# Substitutions in a nanobody directed at the molybdopterin synthase sulfur carrier subunit

Target, a bacterial molybdopterin synthase sulfur carrier subunit: MPSHRVLLFATLRDLAGQESVNVHLPAEATVGQLRRALAEQYPALTPYLDTAIIAVNHAFTTDDTPIHPEDEIAAFPPVSGG

Starting binder, a nanobody (VHH) of 121 residues: QVQLQESGGGLVQAGGSLRLSCAASGRTFSIAEMGWFRQAPGTEREFVAAINARDGDTYYADSVKGRFTISIDKAKNTVYLQMNSLKPEDTAVYYCAALSSLSPREEELYWGQGTQVTVSS

In the starting model, the nanobody covered a hydrophobic patch formed by target Phe9, Ile53, Phe60 and Phe76, bordered by His58, Ala59 and Glu72. Both its framework and its complementarity-determining regions (CDRs) took part. All structures and binding effects described here were computed, and none was measured.

Numbering runs sequentially along each chain rather than by an antibody scheme. Every substitution was made in the binder, and each variant was built from and compared with the running best.

## Round 1

Gly35 to Tyr in CDR1 was combined with Leu99 to Phe and Glu107 to Ala in CDR3. Gly35 had grazed target Phe60, while Leu99 lay against target His58, Ala59, Phe60 and Phe76. Glu107 had touched target Phe9 and Phe76 and hydrogen-bonded to His58.

The variant was predicted to be a poorer binder than the running best and was dropped. It could not be placed reliably on the target, so crowding by the new rings remained only a possibility.

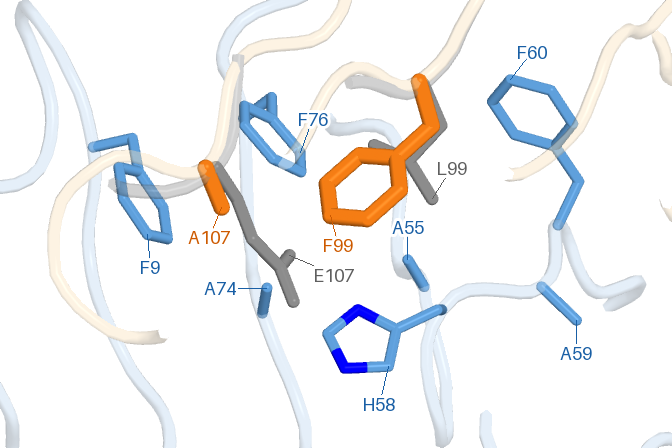
Leu99 to Phe and Glu107 to Ala, overlaid on the earlier pose near target His58, Phe60 and Phe76, with old side chains gray, new ones orange and target residues blue. Throughout, dashed lines are the polar contacts of just the one model drawn; only those that persist from model to model count as bonds in the text.

## Round 2

CDR3 received Ser101 to Arg, Leu109 to Asp and Tyr110 to Phe. Ser101 had hydrogen-bonded to target His58, Leu109 had rested on target Ile53, Phe60 and Phe76, and Tyr110 had no lasting contact.

With these substitutions, affinity was expected to decrease sharply, and none was kept. No dependable complex emerged. Burying a carboxylate among hydrophobic side chains is costly, which made Asp109 a plausible, though unisolated, cause.

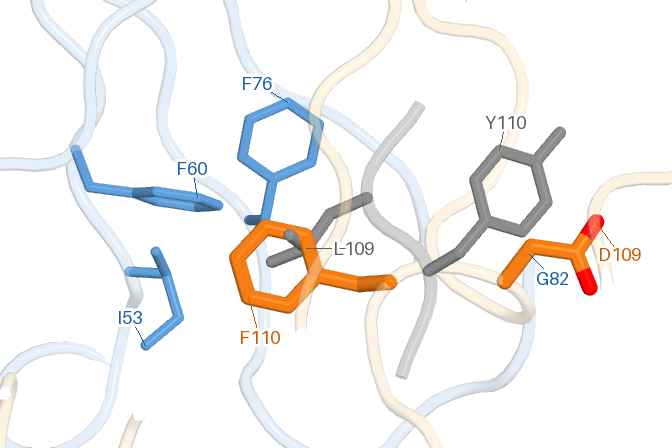
Leu109 to Asp and Tyr110 to Phe, overlaid on the earlier pose near target Ile53, Phe60 and Phe76.

## Round 3

Tyr59 to Phe in CDR2 accompanied Glu107 to Ser and Leu109 to Phe. Tyr59 had touched target Phe60 and hydrogen-bonded to its backbone, while Glu107 and Leu109 both met target Phe76.

Predicted affinity declined steeply, and the starting design stood. The binding geometry was uncertain. Phenylalanine lacks the hydrogen-bonding hydroxyl of tyrosine, but that loss could not be separated from the CDR3 changes.

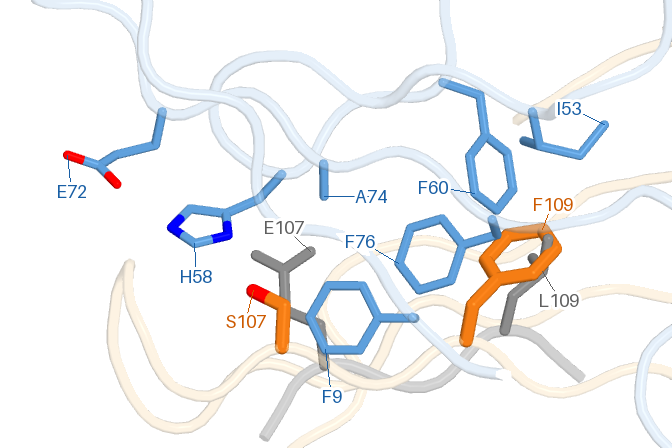
Glu107 to Ser and Leu109 to Phe, with target Phe9, Ile53, Phe60 and Phe76.

## Round 4

This round made Leu99 to Glu, Arg105 to Lys and Tyr110 to Gly. Leu99 had sat on the hydrophobic patch, Arg105 had formed a salt bridge with target Glu19, and Tyr110 had no regular partner.

Incorporating them greatly reduced computed affinity, and they were discarded. The model gave no trustworthy contacts. Charge beside the target's aromatic rings, or a loop loosened by glycine, might have been responsible.

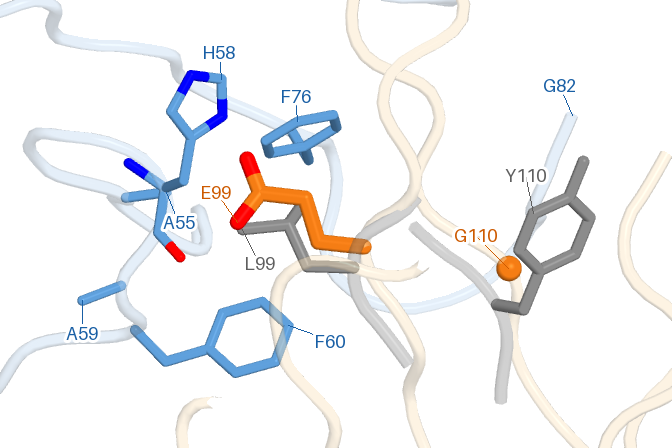
Leu99 to Glu and Tyr110 to Gly, with target His58, Phe60, Phe76 and Gly82.

## Round 5

Tyr59 to Asp was paired with Leu109 to Phe. Both original residues had contacted target Phe60.

The pair was modelled as a weaker binder than the running best and was not retained. Its position on the target was unresolved. Phe109 had now appeared in two losing variants, suggesting a poor fit, although binder Tyr59 was also replaced each time.

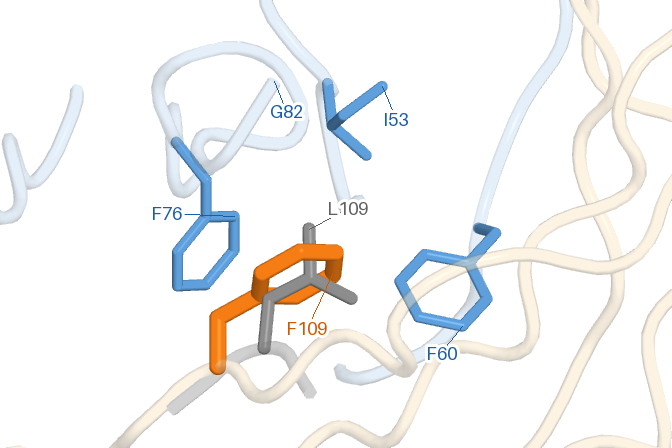
Leu109 to Phe, with target Ile53, Phe60 and Phe76.

## Round 6

Ala50 to Ile in CDR2 came with Pro104 to Ile in CDR3. Ala50 had lightly touched target Phe60, and Pro104 had leaned on target Glu72.

With both in place, affinity was expected to fall, so the starting design remained. No reliable arrangement was found, leaving unclear whether added bulk or loss of the rigid proline mattered.

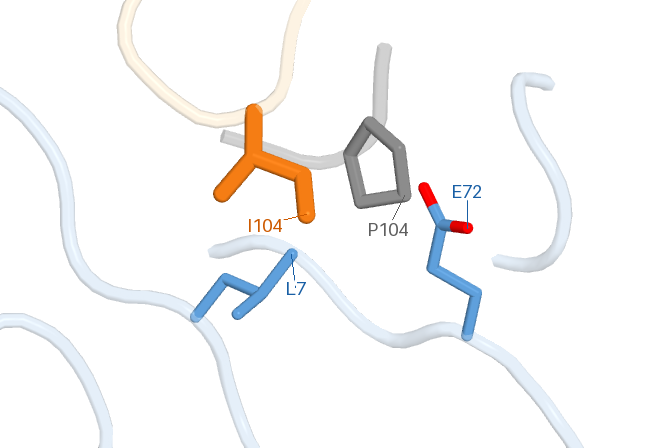
Pro104 to Ile, overlaid on the earlier pose near target Leu7 and Glu72.

## Round 7

Glu33 to Ile in CDR1 was joined by Ser101 to Ala. Glu33 had touched target Ala59 and Phe60 and hydrogen-bonded to the latter's backbone, while Ser101 bonded to target His58.

Modelled affinity declined severely, and the variant was set aside. Neither new side chain could hydrogen-bond, but without a credible complex the loss could not be traced to those bonds rather than to the shape of isoleucine.

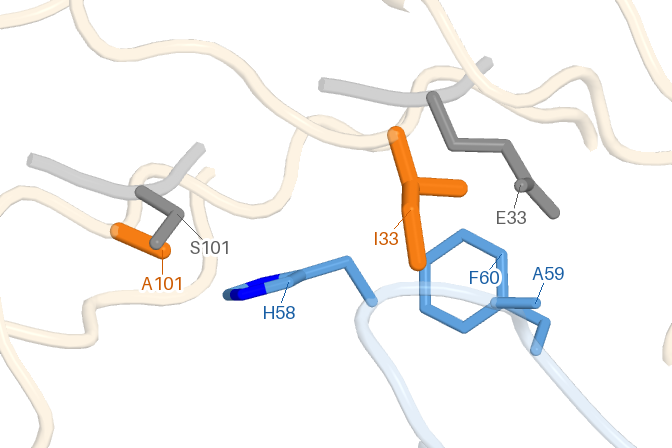
Glu33 to Ile and Ser101 to Ala, with target His58, Ala59 and Phe60.

## Round 8

Pro104 to Tyr was made alone, where proline had lain against target Glu72.

Incorporating it left predicted affinity about the same, and it was not adopted. Tyrosine kept that contact. Binder Leu99 gained a contact with target Ala55, while binder Trp111 lost its hydrogen bond to the backbone of target Pro78. The proline ring was apparently dispensable.

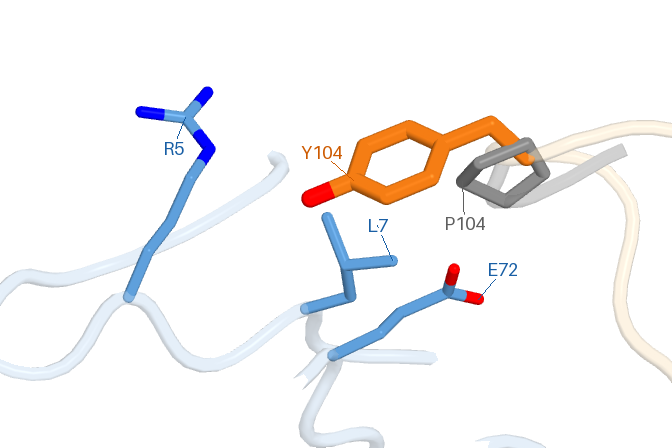
Pro104 to Tyr, with target Arg5, Leu7 and Glu72.

## Round 9

Glu107 to Leu was the sole substitution. The glutamate had lain against target Phe9, His58 and Phe76, hydrogen-bonding to His58 and sitting near the similarly charged Glu72.

The variant was predicted to be a better binder and became the running best. Leu107 touched the same rings without the hydrogen bond, while binder Ser101 and Pro104 drew back from target His58 and Glu72, respectively. Leucine probably suited the aromatic surroundings and relieved the charge repulsion. Alanine and serine had also removed the charge, but offered less nonpolar surface and came with other substitutions.

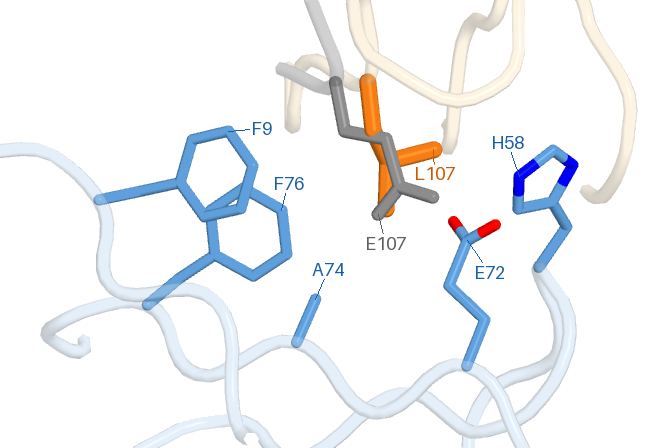
Glu107 to Leu, with target Phe9, His58, Glu72 and Phe76.

## Round 10

Leu109 to Ile altered the side chain resting on target Ile53, Phe60 and Phe76.

With this substitution, affinity was expected to decrease, and leucine stayed. Isoleucine met the same partners, and binder Arg105 gained a salt bridge to target Glu19, so the contacts did not explain the decline. Branching nearer the backbone may have subtly worsened the fit.

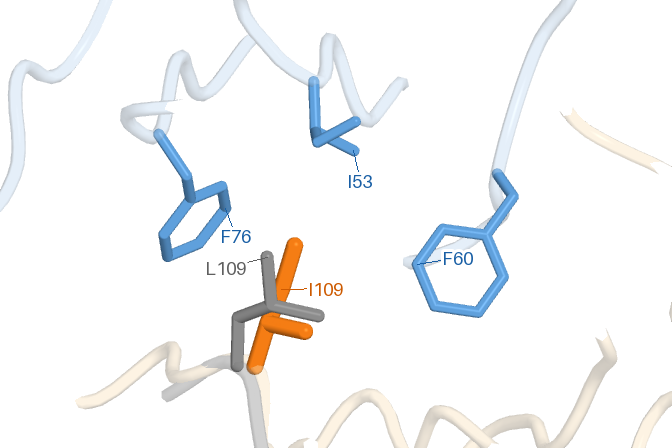
Leu109 to Ile, with target Ile53, Phe60 and Phe76.

## Round 11

Ala50 to Val, Ser101 to Arg and Leu107 to Arg were introduced together. Ala50 had contacted target Phe60, Ser101 had skimmed target His58, and Leu107 had covered target Phe9, His58 and Phe76.

Computed affinity declined greatly, and the set was rejected. The complex was poorly defined. Two long, charged side chains may have been ill suited to this largely nonpolar surface, though Val50 could also have contributed.

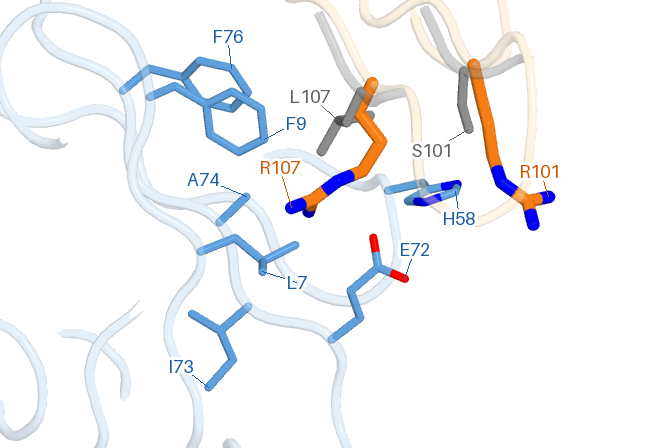
Leu107 to Arg and Ser101 to Arg, overlaid on the earlier pose near target Phe9, His58, Glu72 and Phe76.

## Round 12

Asn52 to Arg changed a CDR2 residue that had no persistent contact with the target.

Incorporating it did not appreciably alter predicted affinity, and asparagine was retained. Arginine likewise found no partner, which probably explained the result. Binder Ser101 and Pro104 regained their respective contacts with target His58 and Glu72, without evident benefit.

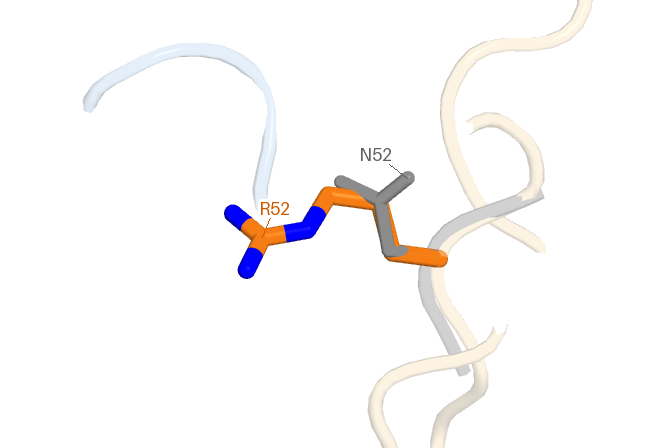
Asn52 to Arg, with no target residue near enough to be drawn.

## Round 13

This round combined Leu99 to Phe, Pro104 to Val and Leu109 to Ile. Leu99 had touched target Ala55, Ala59, Phe60 and Phe76, and Leu109 target Ile53, Phe60 and Phe76. Pro104 had only brushed target Leu7, His58 and Glu72.

The result was modelled as a poorer binder than the running best and was dropped. Phe99 exchanged target Ala59 for His58, Val104 reached target Glu72, and Ile109 kept leucine's partners. Since Ile109 alone had been unfavorable, the other substitutions could not be blamed with confidence.

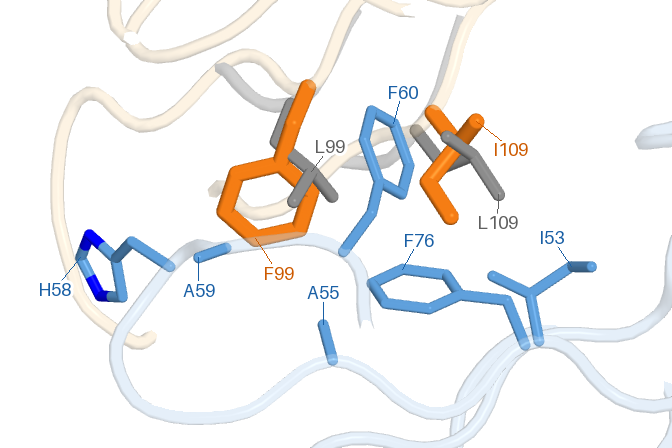
Leu99 to Phe and Leu109 to Ile, with target Ile53, Ala55, His58, Phe60 and Phe76.

## Round 14

Tyr110 to Trp enlarged a side chain that, in the running best, touched the target's terminal Gly82.

With tryptophan there, affinity was expected to stay about level, and tyrosine was kept. Trp110 made no lasting contact, suggesting that this position contributed little directly.

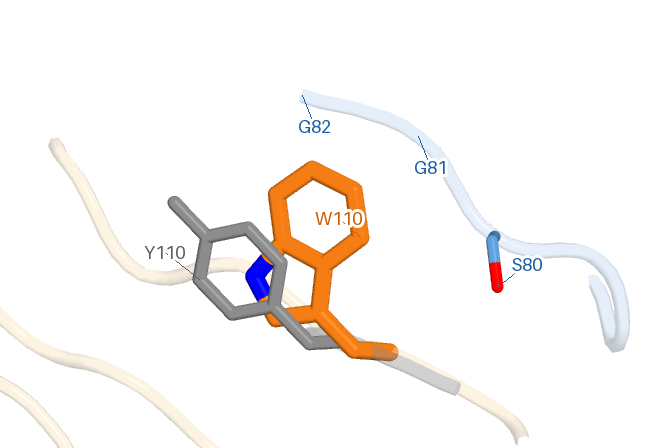
Tyr110 to Trp, with target Ser80, Gly81 and Gly82.

## Round 15

Ser101 to Val was paired with Leu109 to Ile. Ser101 had been in marginal contact with target His58, and Leu109 had lain on target Ile53, Phe60 and Phe76.

Predicted affinity improved, and both substitutions entered the running best. Val101 settled against target His58 as binder Leu107 left it, while Ile109 kept the existing partners. Because Ile109 alone had been unfavorable in the same background, the gain probably depended on valine and its nonpolar contact with the histidine ring. The salt bridge from binder Arg105 to target Glu19 also appeared, but it had done so in round 10 without a net gain.

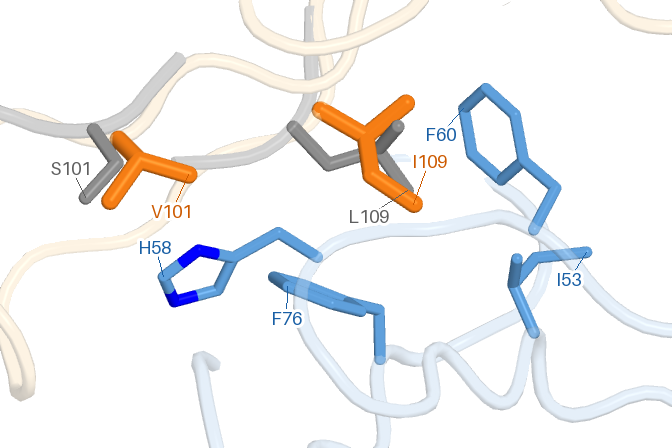
Leu109 to Ile and Ser101 to Val, with target Ile53, His58, Phe60 and Phe76.

## Round 16

Leu99 to Thr came with Leu107 to Tyr. Leu99 had bridged target His58, Phe60 and Phe76, and Leu107 had contacted target Phe9 and Phe76.

Incorporating them reduced modelled affinity sharply, and both leucines stayed. Thr99 hydrogen-bonded to the backbone of target His58 and kept Phe60, but lost Phe76. Tyr107 spread across target Phe9, His58, Ala74 and Phe76. Thinner hydrophobic cover at position 99, or excess bulk at 107, may have outweighed the added contacts.

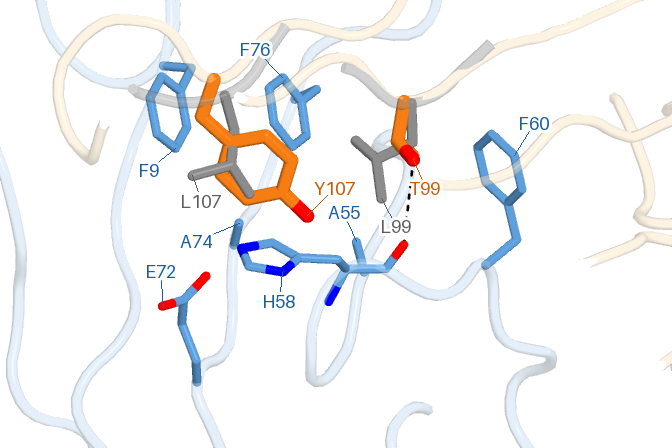
Leu107 to Tyr and Leu99 to Thr, with target Phe9, His58, Phe60, Ala74 and Phe76.

## Round 17

Glu33 to Ala in CDR1 was combined with Asn52 to Arg and Asp57 to Ser in CDR2. Glu33 had touched target Ala59 and Phe60 and bonded to the Phe60 backbone, whereas the other two had no regular partners.

The variant was predicted to be a far better binder and became the running best. Ala33 still touched target Phe60, and Ser57 made no stable contact. Arg52 now hydrogen-bonded to the backbone of target Asn57 and lay along His58 and Ala59. Binder Ala32 and Tyr59 gained contacts with target His58 and Ala59, respectively.

Arginine alone had been neutral in round 12, on an earlier background. Trimming binder Glu33 may have opened its path to the target, and removing acidic residues may have freed it from pairing within the binder. The individual contributions were not separated.

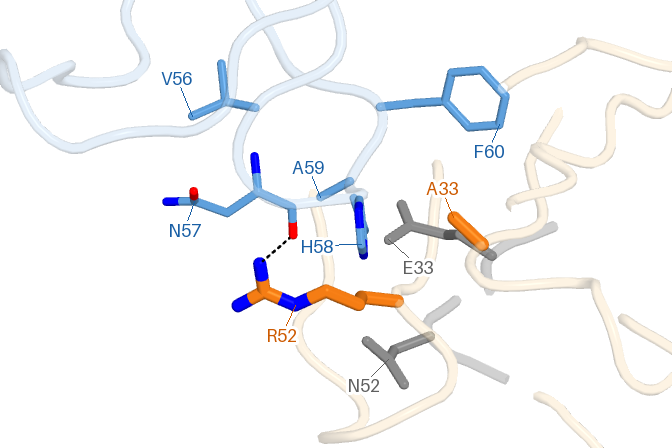
Glu33 to Ala and Asn52 to Arg, with target Asn57, His58, Ala59 and Phe60.

## Round 18

Met34 to Val replaced a CDR1 residue that only just reached target Phe60.

With this substitution, affinity was expected to hold steady, and methionine was retained. Valine made the same glancing contact, consistent with a minor interface role. Binder Phe37 and Phe47 lost their contacts with target Phe60 at no evident cost.

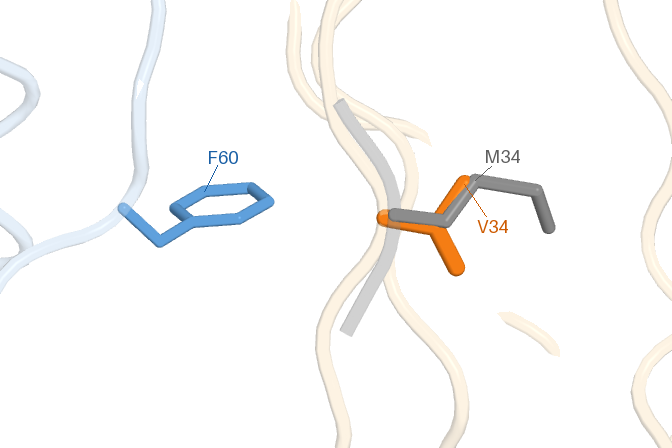
Met34 to Val, with target Phe60.

## Round 19

CDR3 received Pro104 to Val, Glu108 to Ile and Ile109 to Gln. Pro104 and Glu108 had grazed target Leu7 and Phe76, respectively, while Ile109 sat against target Ile53, Phe60 and Phe76.

Computed affinity declined steeply, and the running best was unchanged. Gln109 kept only target Phe76, Val104 remained peripheral, and Ile108 had no consistent partner. Binder Arg52 also lost its contact with target His58. A polar amide on the hydrophobic patch was the likeliest cause, echoing Asp109 in round 2, although neither was tested alone.

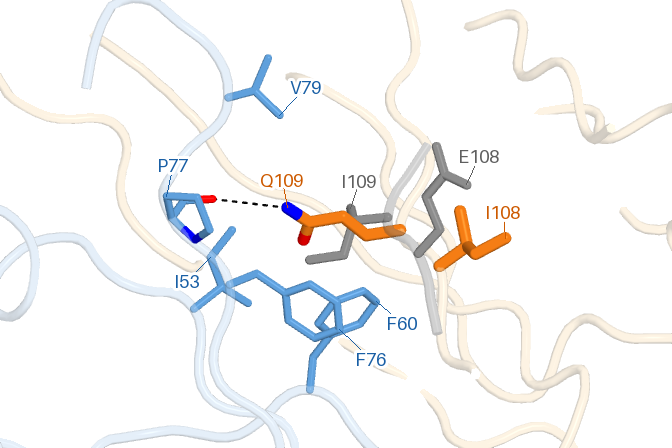
Ile109 to Gln and Glu108 to Ile, with target Ile53, Phe60 and Phe76.

## The final design and the preferences of the target

The best design overall came from round 17 and was predicted to bind far better than the start. It carried Glu33 to Ala, Asn52 to Arg, Asp57 to Ser, Ser101 to Val, Glu107 to Leu and Leu109 to Ile.

Final sequence: QVQLQESGGGLVQAGGSLRLSCAASGRTFSIAAMGWFRQAPGTEREFVAAIRARDGSTYYADSVKGRFTISIDKAKNTVYLQMNSLKPEDTAVYYCAALSVLSPRELEIYWGQGTQVTVSS

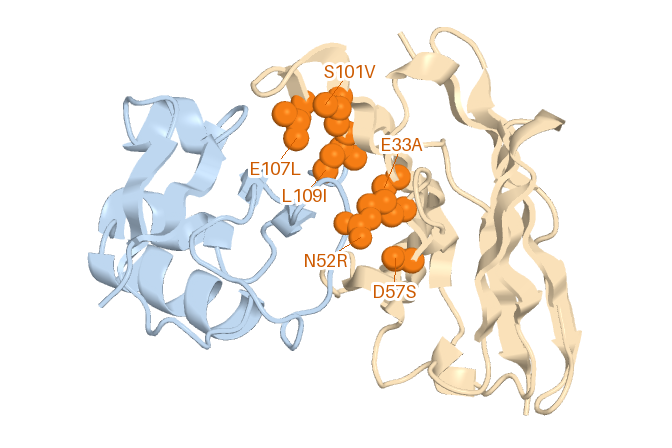
The whole final complex, with the target pale blue, the binder pale orange and side chains differing from the start as orange spheres.

The predictions favored medium-sized aliphatic side chains over the target's aromatic patch. In the confidently modelled final interface, binder Leu99, Leu107 and Ile109 converged on target Phe76 and between them reached Phe9, Ile53, His58 and Phe60, while binder Val101 met target His58. At position 109, isoleucine was favored only alongside Val101, and leucine did better in the direct comparison. The unvaried framework residues Phe37, Phe47 and Trp111 completed the cover over target Ile53 and Phe60.

Along target Asn57 to Phe60, the predictions favored a small residue at binder position 33 and an arginine at 52 that reached the target backbone, introduced together with serine at 57. Binder positions 34, 104 and 110 each tolerated a single substitution without gain.

The predictions disfavored variants with charged or polar residues at binder positions 99, 107 and 109, and also those with aromatic rings there, although most of that evidence came from combined substitutions. On this surface, a close nonpolar fit appeared to matter more than preserving every hydrogen bond.